# Editing a minibinder against a Variovorax VapC toxin

The target was a type II toxin-antitoxin system VapC family toxin from Variovorax.

Target sequence: MKPVIVDASAAAAWLIPDERTDAADQLYKQVRVQPGRFHAPSLWHWETGNLLLMSLRRGRLDPEQVEQGMKLLGACQIEFDPPPDARRRSAILRMAGAHQLTFYDAAYLELCVRLNGQIASTDKALLRAAQACGIERIALD

Starting binder: GLTEREQRRARIRKRIKPELAHYNRERREARESGSKARIDKAIANYFGWLLAHTEEDLEVLMEVEAAQ

Predicted starting complex, target first:
Amino acid sequence: MKPVIVDASAAAAWLIPDERTDAADQLYKQVRVQPGRFHAPSLWHWETGNLLLMSLRRGRLDPEQVEQGMKLLGACQIEFDPPPDARRRSAILRMAGAHQLTFYDAAYLELCVRLNGQIASTDKALLRAAQACGIERIALD
Amino acid sequence: GLTEREQRRARIRKRIKPELAHYNRERREARESGSKARIDKAIANYFGWLLAHTEEDLEVLMEVEAAQ
Repeated sequence: MKPVIVDASAAAAWLIPDERTDAADQLYKQVRVQPGRFHAPSLWHWETGNLLLMSLRRGRLDPEQVEQGMKLLGACQIEFDPPPDARRRSAILRMAGAHQLTFYDAAYLELCVRLNGQIASTDKALLRAAQACGIERIALD
Repeated sequence: GLTEREQRRARIRKRIKPELAHYNRERREARESGSKARIDKAIANYFGWLLAHTEEDLEVLMEVEAAQ
């Protein structure tokens, strides 16, 4: 079973009611029951935490929904990649430049290439770069 | 007889089928209403239900969904 790199945008489909799809629901259940399959950079914690904070500030979620979101994230069985060393930082930077990505998006792409994995994301720039690298996407729509 | 595991999973399936139908219906009806408040509540109820599940519960849930 190929590893799947989970972008923070995929988690938004679990946390934000108007972004939900049946495919995102299915992914969440897999993330709960398939240990070892799902991966993300440790950056994912910060991005999903910030997503909840911004959703609260913008009135998309109330405090009870934010608390539920934190529990949903905490129940995930995701293996988190350690912080990159200098060599890996250089690889991430090259990918960012080559694919017109932020450094943060490129961290997901680099992990996906290194693990020979698939990618779960709704971020169009990241998905375009992944396709250019021959990486299959997990449907979220 | 069924093994203890098979008996346990049968009990889970019997409980989960009507619960799944309820949450699927609630979300569908909320979307049809066009009410953001109803949609948000229905989705929160569904994910709260998912949170209450053990790993084995979710495995059985996914089997029920695949059979539909």

Every structure and every effect on binding described here was computed rather than measured.

## Helices 2 and 3 and the loop between them

Modeling suggested that, with A44N and M62V together, the binder lost affinity relative to the starting design, which remained the reference (the best design so far). In helix 2, A44 had made a backbone hydrogen bond to target Q68, while M62 in helix 3 had rested against target K29. The mutant could not be placed reliably, and neither edit could be blamed alone.

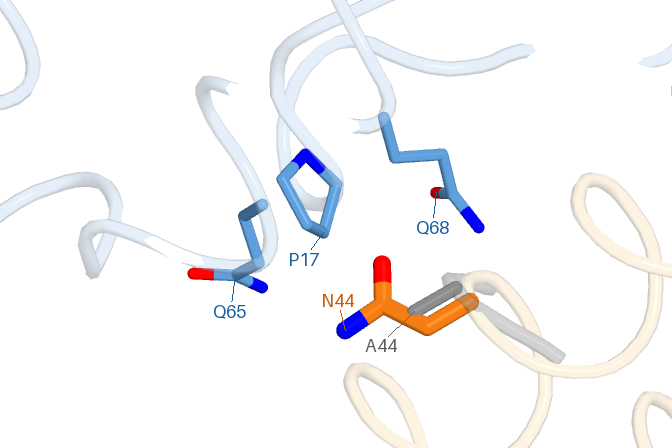
A44N near target P17, Q65 and Q68, with the old side chain in gray, the new one in orange and target residues in blue. In every panel, a dashed line is a polar contact in that particular model; a bond that most other predictions lack is treated as absent in the text.

The binder bearing E55P was predicted to stick better than the reference, and it became the new reference. E55 had packed against target V33, whereas proline only grazed target R32, V33 and Q77. These contacts did not explain the gain, though proline may have steadied the start of helix 3, where helices accept it most readily.

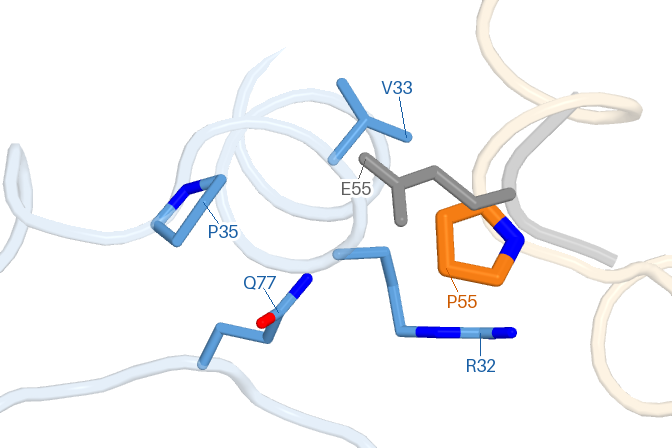
E55P with target R32, V33, P35 and Q77.

For H53W, the prediction was much weaker affinity. Loop residue H53 had formed a backbone hydrogen bond to target R32, and the mutant had no dependable bound structure. A bulky indole may have disturbed the loop's shape.

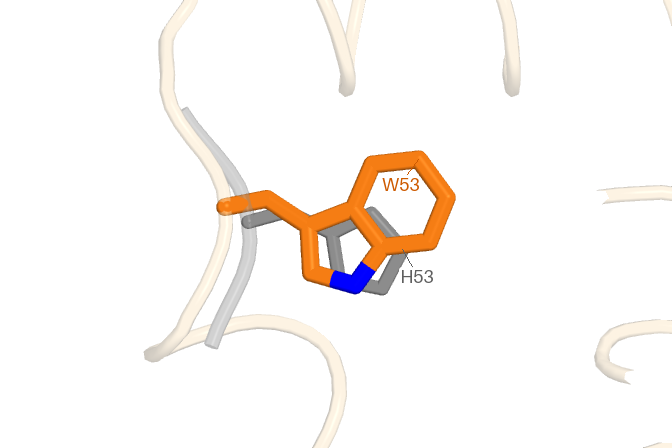
H53W, with no target residue close enough to draw.

L58D versus the reference gave a large predicted advantage to the reference. L58, in helix 3, had lain against target R32 and V33, and with aspartate the binder's placement became uncertain. Although arginine is positive, this site probably rewarded nonpolar contact with its carbon chain and the neighboring valine more than an opposite charge.

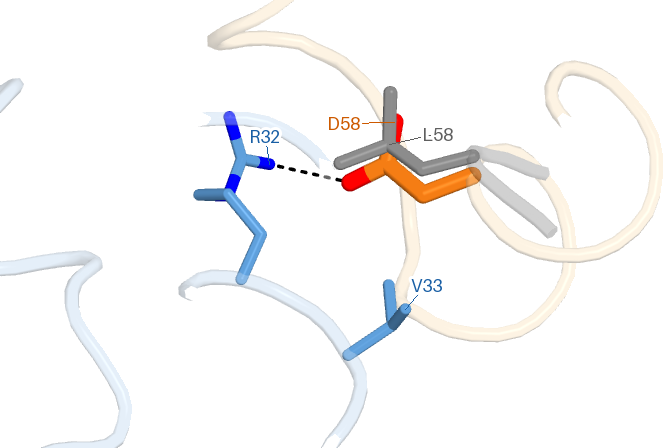
L58D with target R32 and V33.

F47K likely favored complex formation, by a large computed margin, and joined E55P in the reference. In helix 2, F47 had packed against target R20 and L72. Lysine kept the L72 contact, added one with target Q68 and hydrogen-bonded to the backbone of target W14. Elsewhere, binder L50 gained a backbone hydrogen bond to target R32, while binder Y46 lost its hydrogen bond to target D25. Lysine plausibly suited the site because its carbon chain could pack while its amine reached a backbone carbonyl, which phenylalanine cannot hydrogen-bond to with its ring.

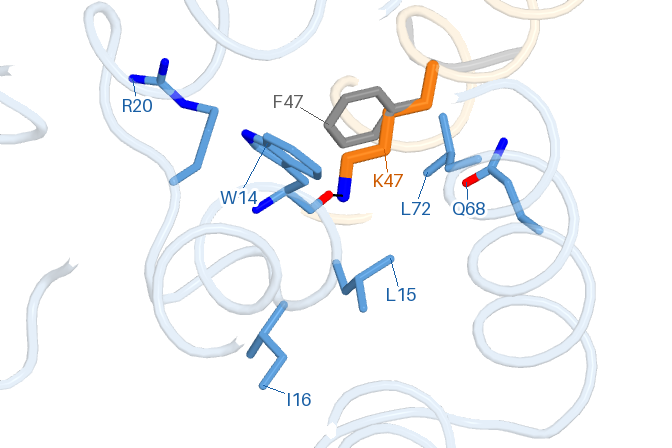
F47K with target W14, L15, I16, R20, Q68 and L72.

Modeling suggested that, upon L58N, the binder lost much of its affinity. Replacing the leucine that covered target R32 and V33 again left no trustworthy complex. Since neutral asparagine failed like aspartate, lost nonpolar surface was a likelier cause than charge, perhaps compounded by both residues being poor helix formers.

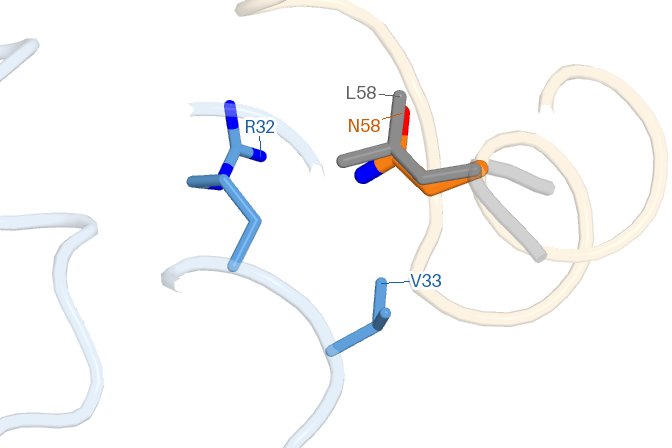
L58N with target R32 and V33.

## Along the target's K71–L72 and K29 patches

The binder bearing L51M was expected to stick far worse than the reference. L51, in helix 2, had packed against target K71 and L72, and methionine kept both while reaching target A75. However, binder L50 lost its backbone hydrogen bond to target R32, and binder E65 its hydrogen bond to target Q26. The longer side chain may have shifted the binder, so that touching more residues did not mean fitting better.

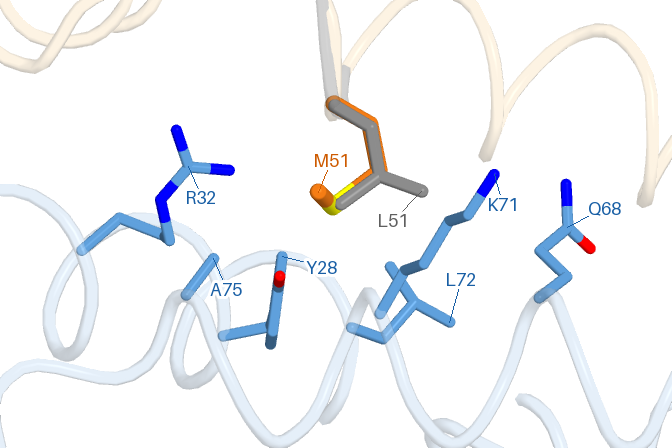
L51M with target Y28, R32, Q68, K71, L72 and A75.

With L61Q, predicted affinity weakened sharply. Both side chains only brushed target K29 from helix 3, and binder L58 even gained contact with that lysine. The contacts did not account for the loss; leucine may have been supporting the binder's own fold.

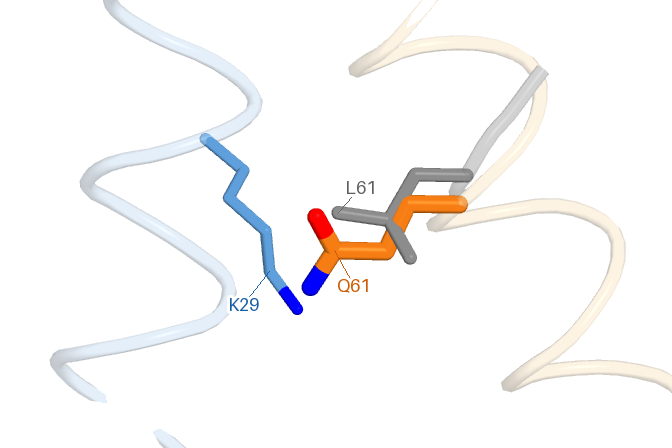
L61Q with target K29.

K36L plus L51T versus the reference came out heavily in the reference's favor in the prediction. In helix 2, K36 had formed a salt bridge with target D18, and L51 had covered target K71 and L72. The mutant, which had no convincing docked arrangement, removed a charge and shortened a nonpolar side chain at once, so either could have been responsible.

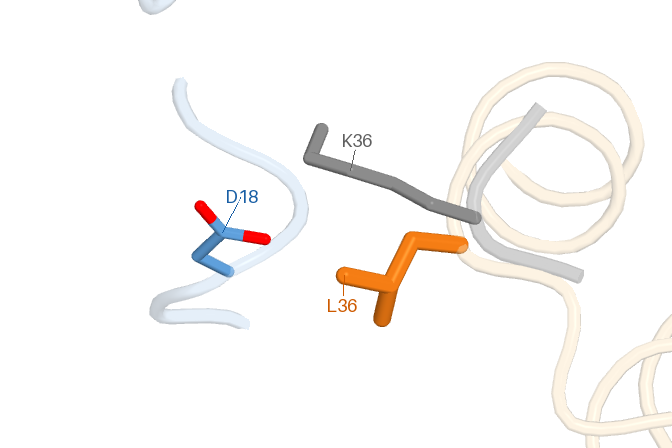
K36L near target D18, with the mutant laid onto the earlier design's pose.

L61M likely left complex formation about unchanged and was not carried forward. Like leucine, methionine made only glancing contact with target K29. Its tolerance, set beside the glutamine result, suggested that position 61 needed nonpolar character more than an exact shape.

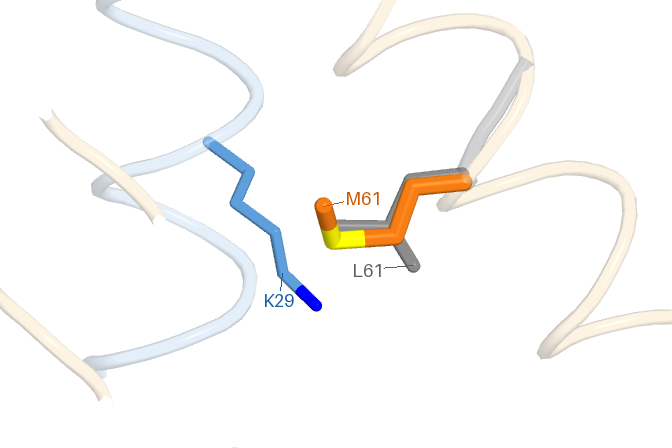
L61M with target K29.

Modeling suggested that, upon K41Q, the binder roughly retained its affinity, and the reference kept K41. Neither side chain at this helix 2 position made lasting contact with the target, which probably explained why the charge mattered so little.

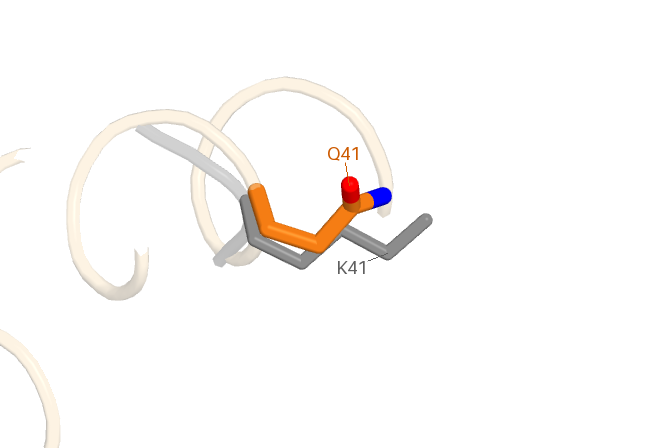
K41Q, with no target residue near enough to draw.

The binder bearing L51W was predicted to stick much worse than the reference. Where leucine had fitted against target K71 and L72, tryptophan yielded no reliable complex. Its rigid double ring was probably too large for the space.

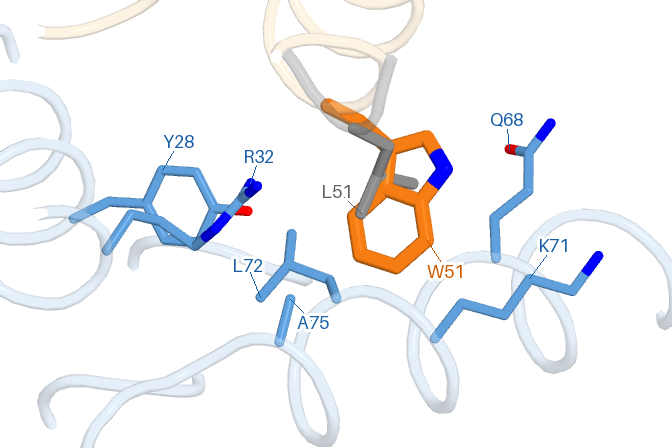
L51W with target Y28, R32, Q68, K71, L72 and A75.

For L51I, the computed effect was weaker affinity, though the loss was smaller than with methionine or tryptophan. Isoleucine still met target K71 and L72, but binder E65 lost its hydrogen bond to target Q26. Isoleucine matches leucine in size but branches nearer the backbone, so shape evidently mattered here as well as hydrophobicity.

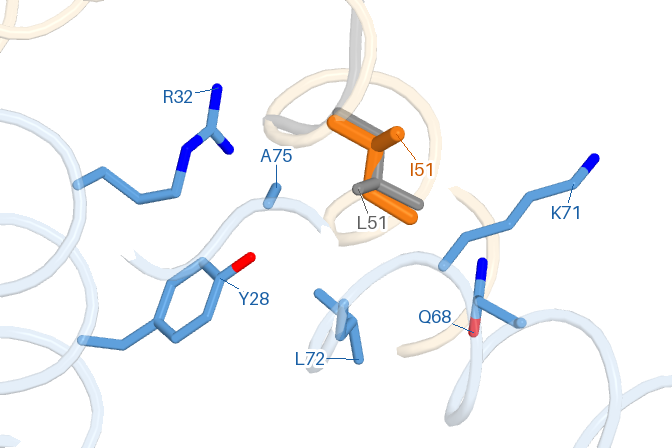
L51I with target Y28, R32, Q68, K71, L72 and A75.

## Around target R32 and V33

H53Q plus L58I versus the reference gave the predicted advantage to the mutant, and both edits were carried forward. Q53 preserved the loop's backbone hydrogen bond to target R32. I58 kept leucine's contacts with target R32 and V33 and added K29, while binder L50 gained packing against target Y28. This fitted a nonpolar preference at position 58, but neither edit was tried alone, so the credit could not be divided.

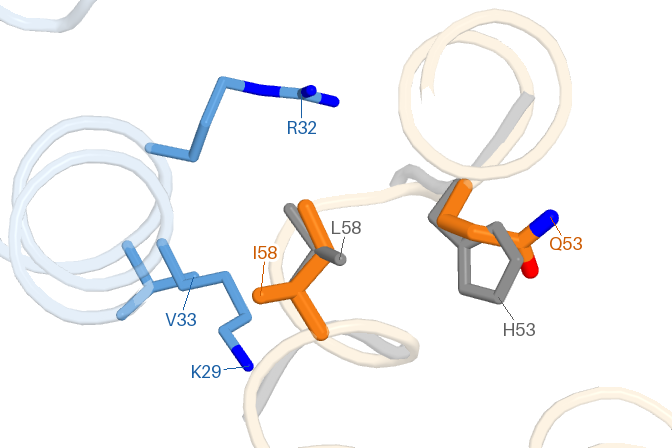
H53Q and L58I with target K29, R32 and V33.

L51Y with L61D likely disfavored complex formation strongly. L51 had packed against target K71 and L72, and L61 had skimmed target K29; the mutant's binding position could not be established. Both edits echoed earlier losses, a large ring at 51 and a polar group at 61, and either might have sufficed.

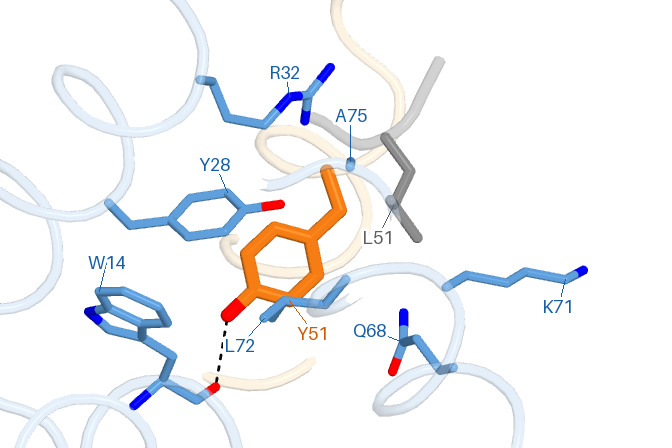
L51Y with target W14, Y28, R32, Q68, K71, L72 and A75.

Modeling suggested that, upon Q53F and P55I, the binder lost a great deal of affinity. F53 retained the backbone hydrogen bond to target R32, and I55 packed against target V33, which proline had only grazed. Yet binder L50 lost its contact with target K29 and its backbone hydrogen bond to target R32, and binder E59 left target V33. Either edit may have reshaped the turn into helix 3 and displaced these neighbors.

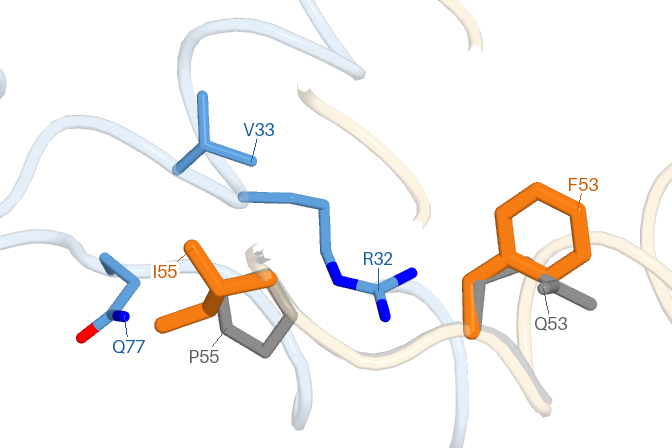
Q53F and P55I with target R32, V33 and Q77.

## Helix 2 near target Q68 and D18

The binder bearing G48P was expected to stick far worse than the reference. Glycine and proline alike scarcely met target Q68. Binder Y46 gained packing and a hydrogen bond with target D25, but three binder residues lost interactions: D40 with target P17, A44 with target Q68 and L50 with target K29. Proline lacks the amide hydrogen needed within a helix and probably distorted helix 2.

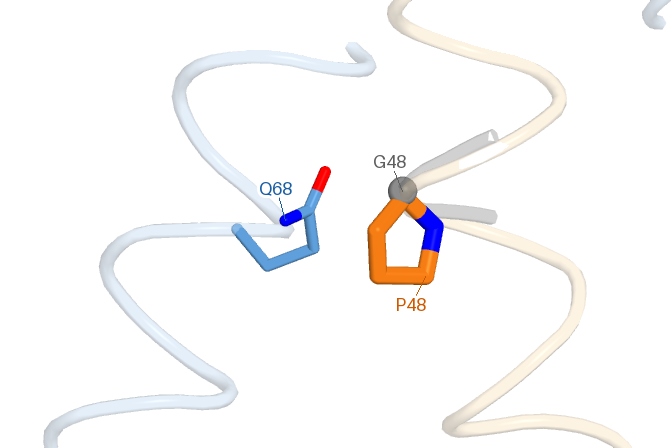
G48P with target Q68.

With K36Y, predicted affinity dropped steeply. In this reference, K36 only lightly touched target D18, yet the tyrosine mutant had no dependable placement. So faint a contact explained little, although the earlier salt bridge suggested that a positive charge near D18 was useful.

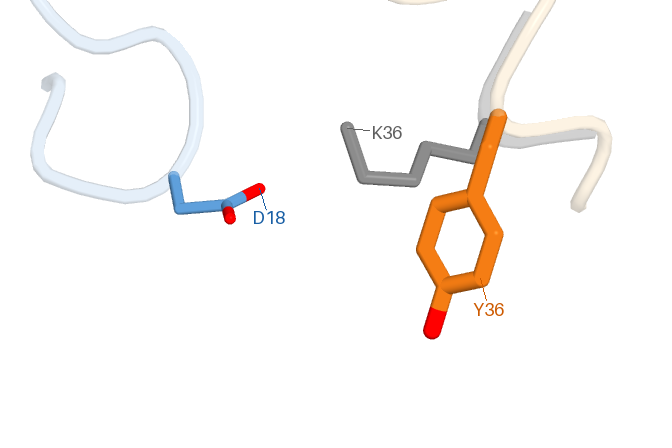
K36Y near target D18, with the mutant laid onto the earlier design's pose.

## What this target wants from a binder

The best design carried F47K, H53Q, E55P and L58I. It was predicted to bind far better than the starting design, with a confidently modeled interface.

Final binder: GLTEREQRRARIRKRIKPELAHYNRERREARESGSKARIDKAIANYKGWLLAQTPEDIEVLMEVEAAQ

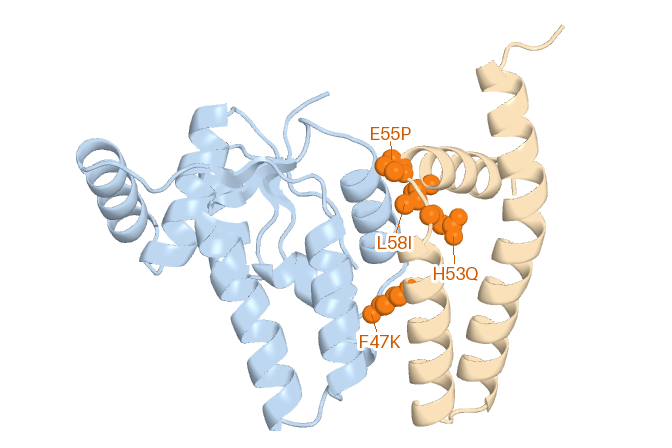
The whole final complex, with the target in pale blue, the binder in pale orange and the side chains that differ from the start as orange spheres.

On helix 2, the predictions favored lysine at 47, packing against target L72 and hydrogen-bonding to the target's W14 backbone, and leucine specifically at 51, against target K71 and L72. On helix 3, they favored a branched nonpolar residue at 58, with isoleucine covering target K29, R32 and V33, and leucine or methionine at 61. Around the intervening loop, they favored histidine or glutamine at 53 and proline at 55.

Other contacts were present in the final model without being tested individually. Binder L50 packed against target Y28 and K29 and made a backbone hydrogen bond to target R32. Binder D40 and I43 met target P17, binder A44 hydrogen-bonded to target Q68, and binder E59 and M62 rested on target V33 and K29, respectively. Salt bridges joined binder R27 to target D25 and binder E65 to target K29.

The predictions argued against short polar residues at 58, polar ones at 61, bulky rings at 51 and 53, proline at 48 and giving up lysine at 36. They also warned against judging an edit by its own contacts, since several mutants kept or added those while losing interactions elsewhere.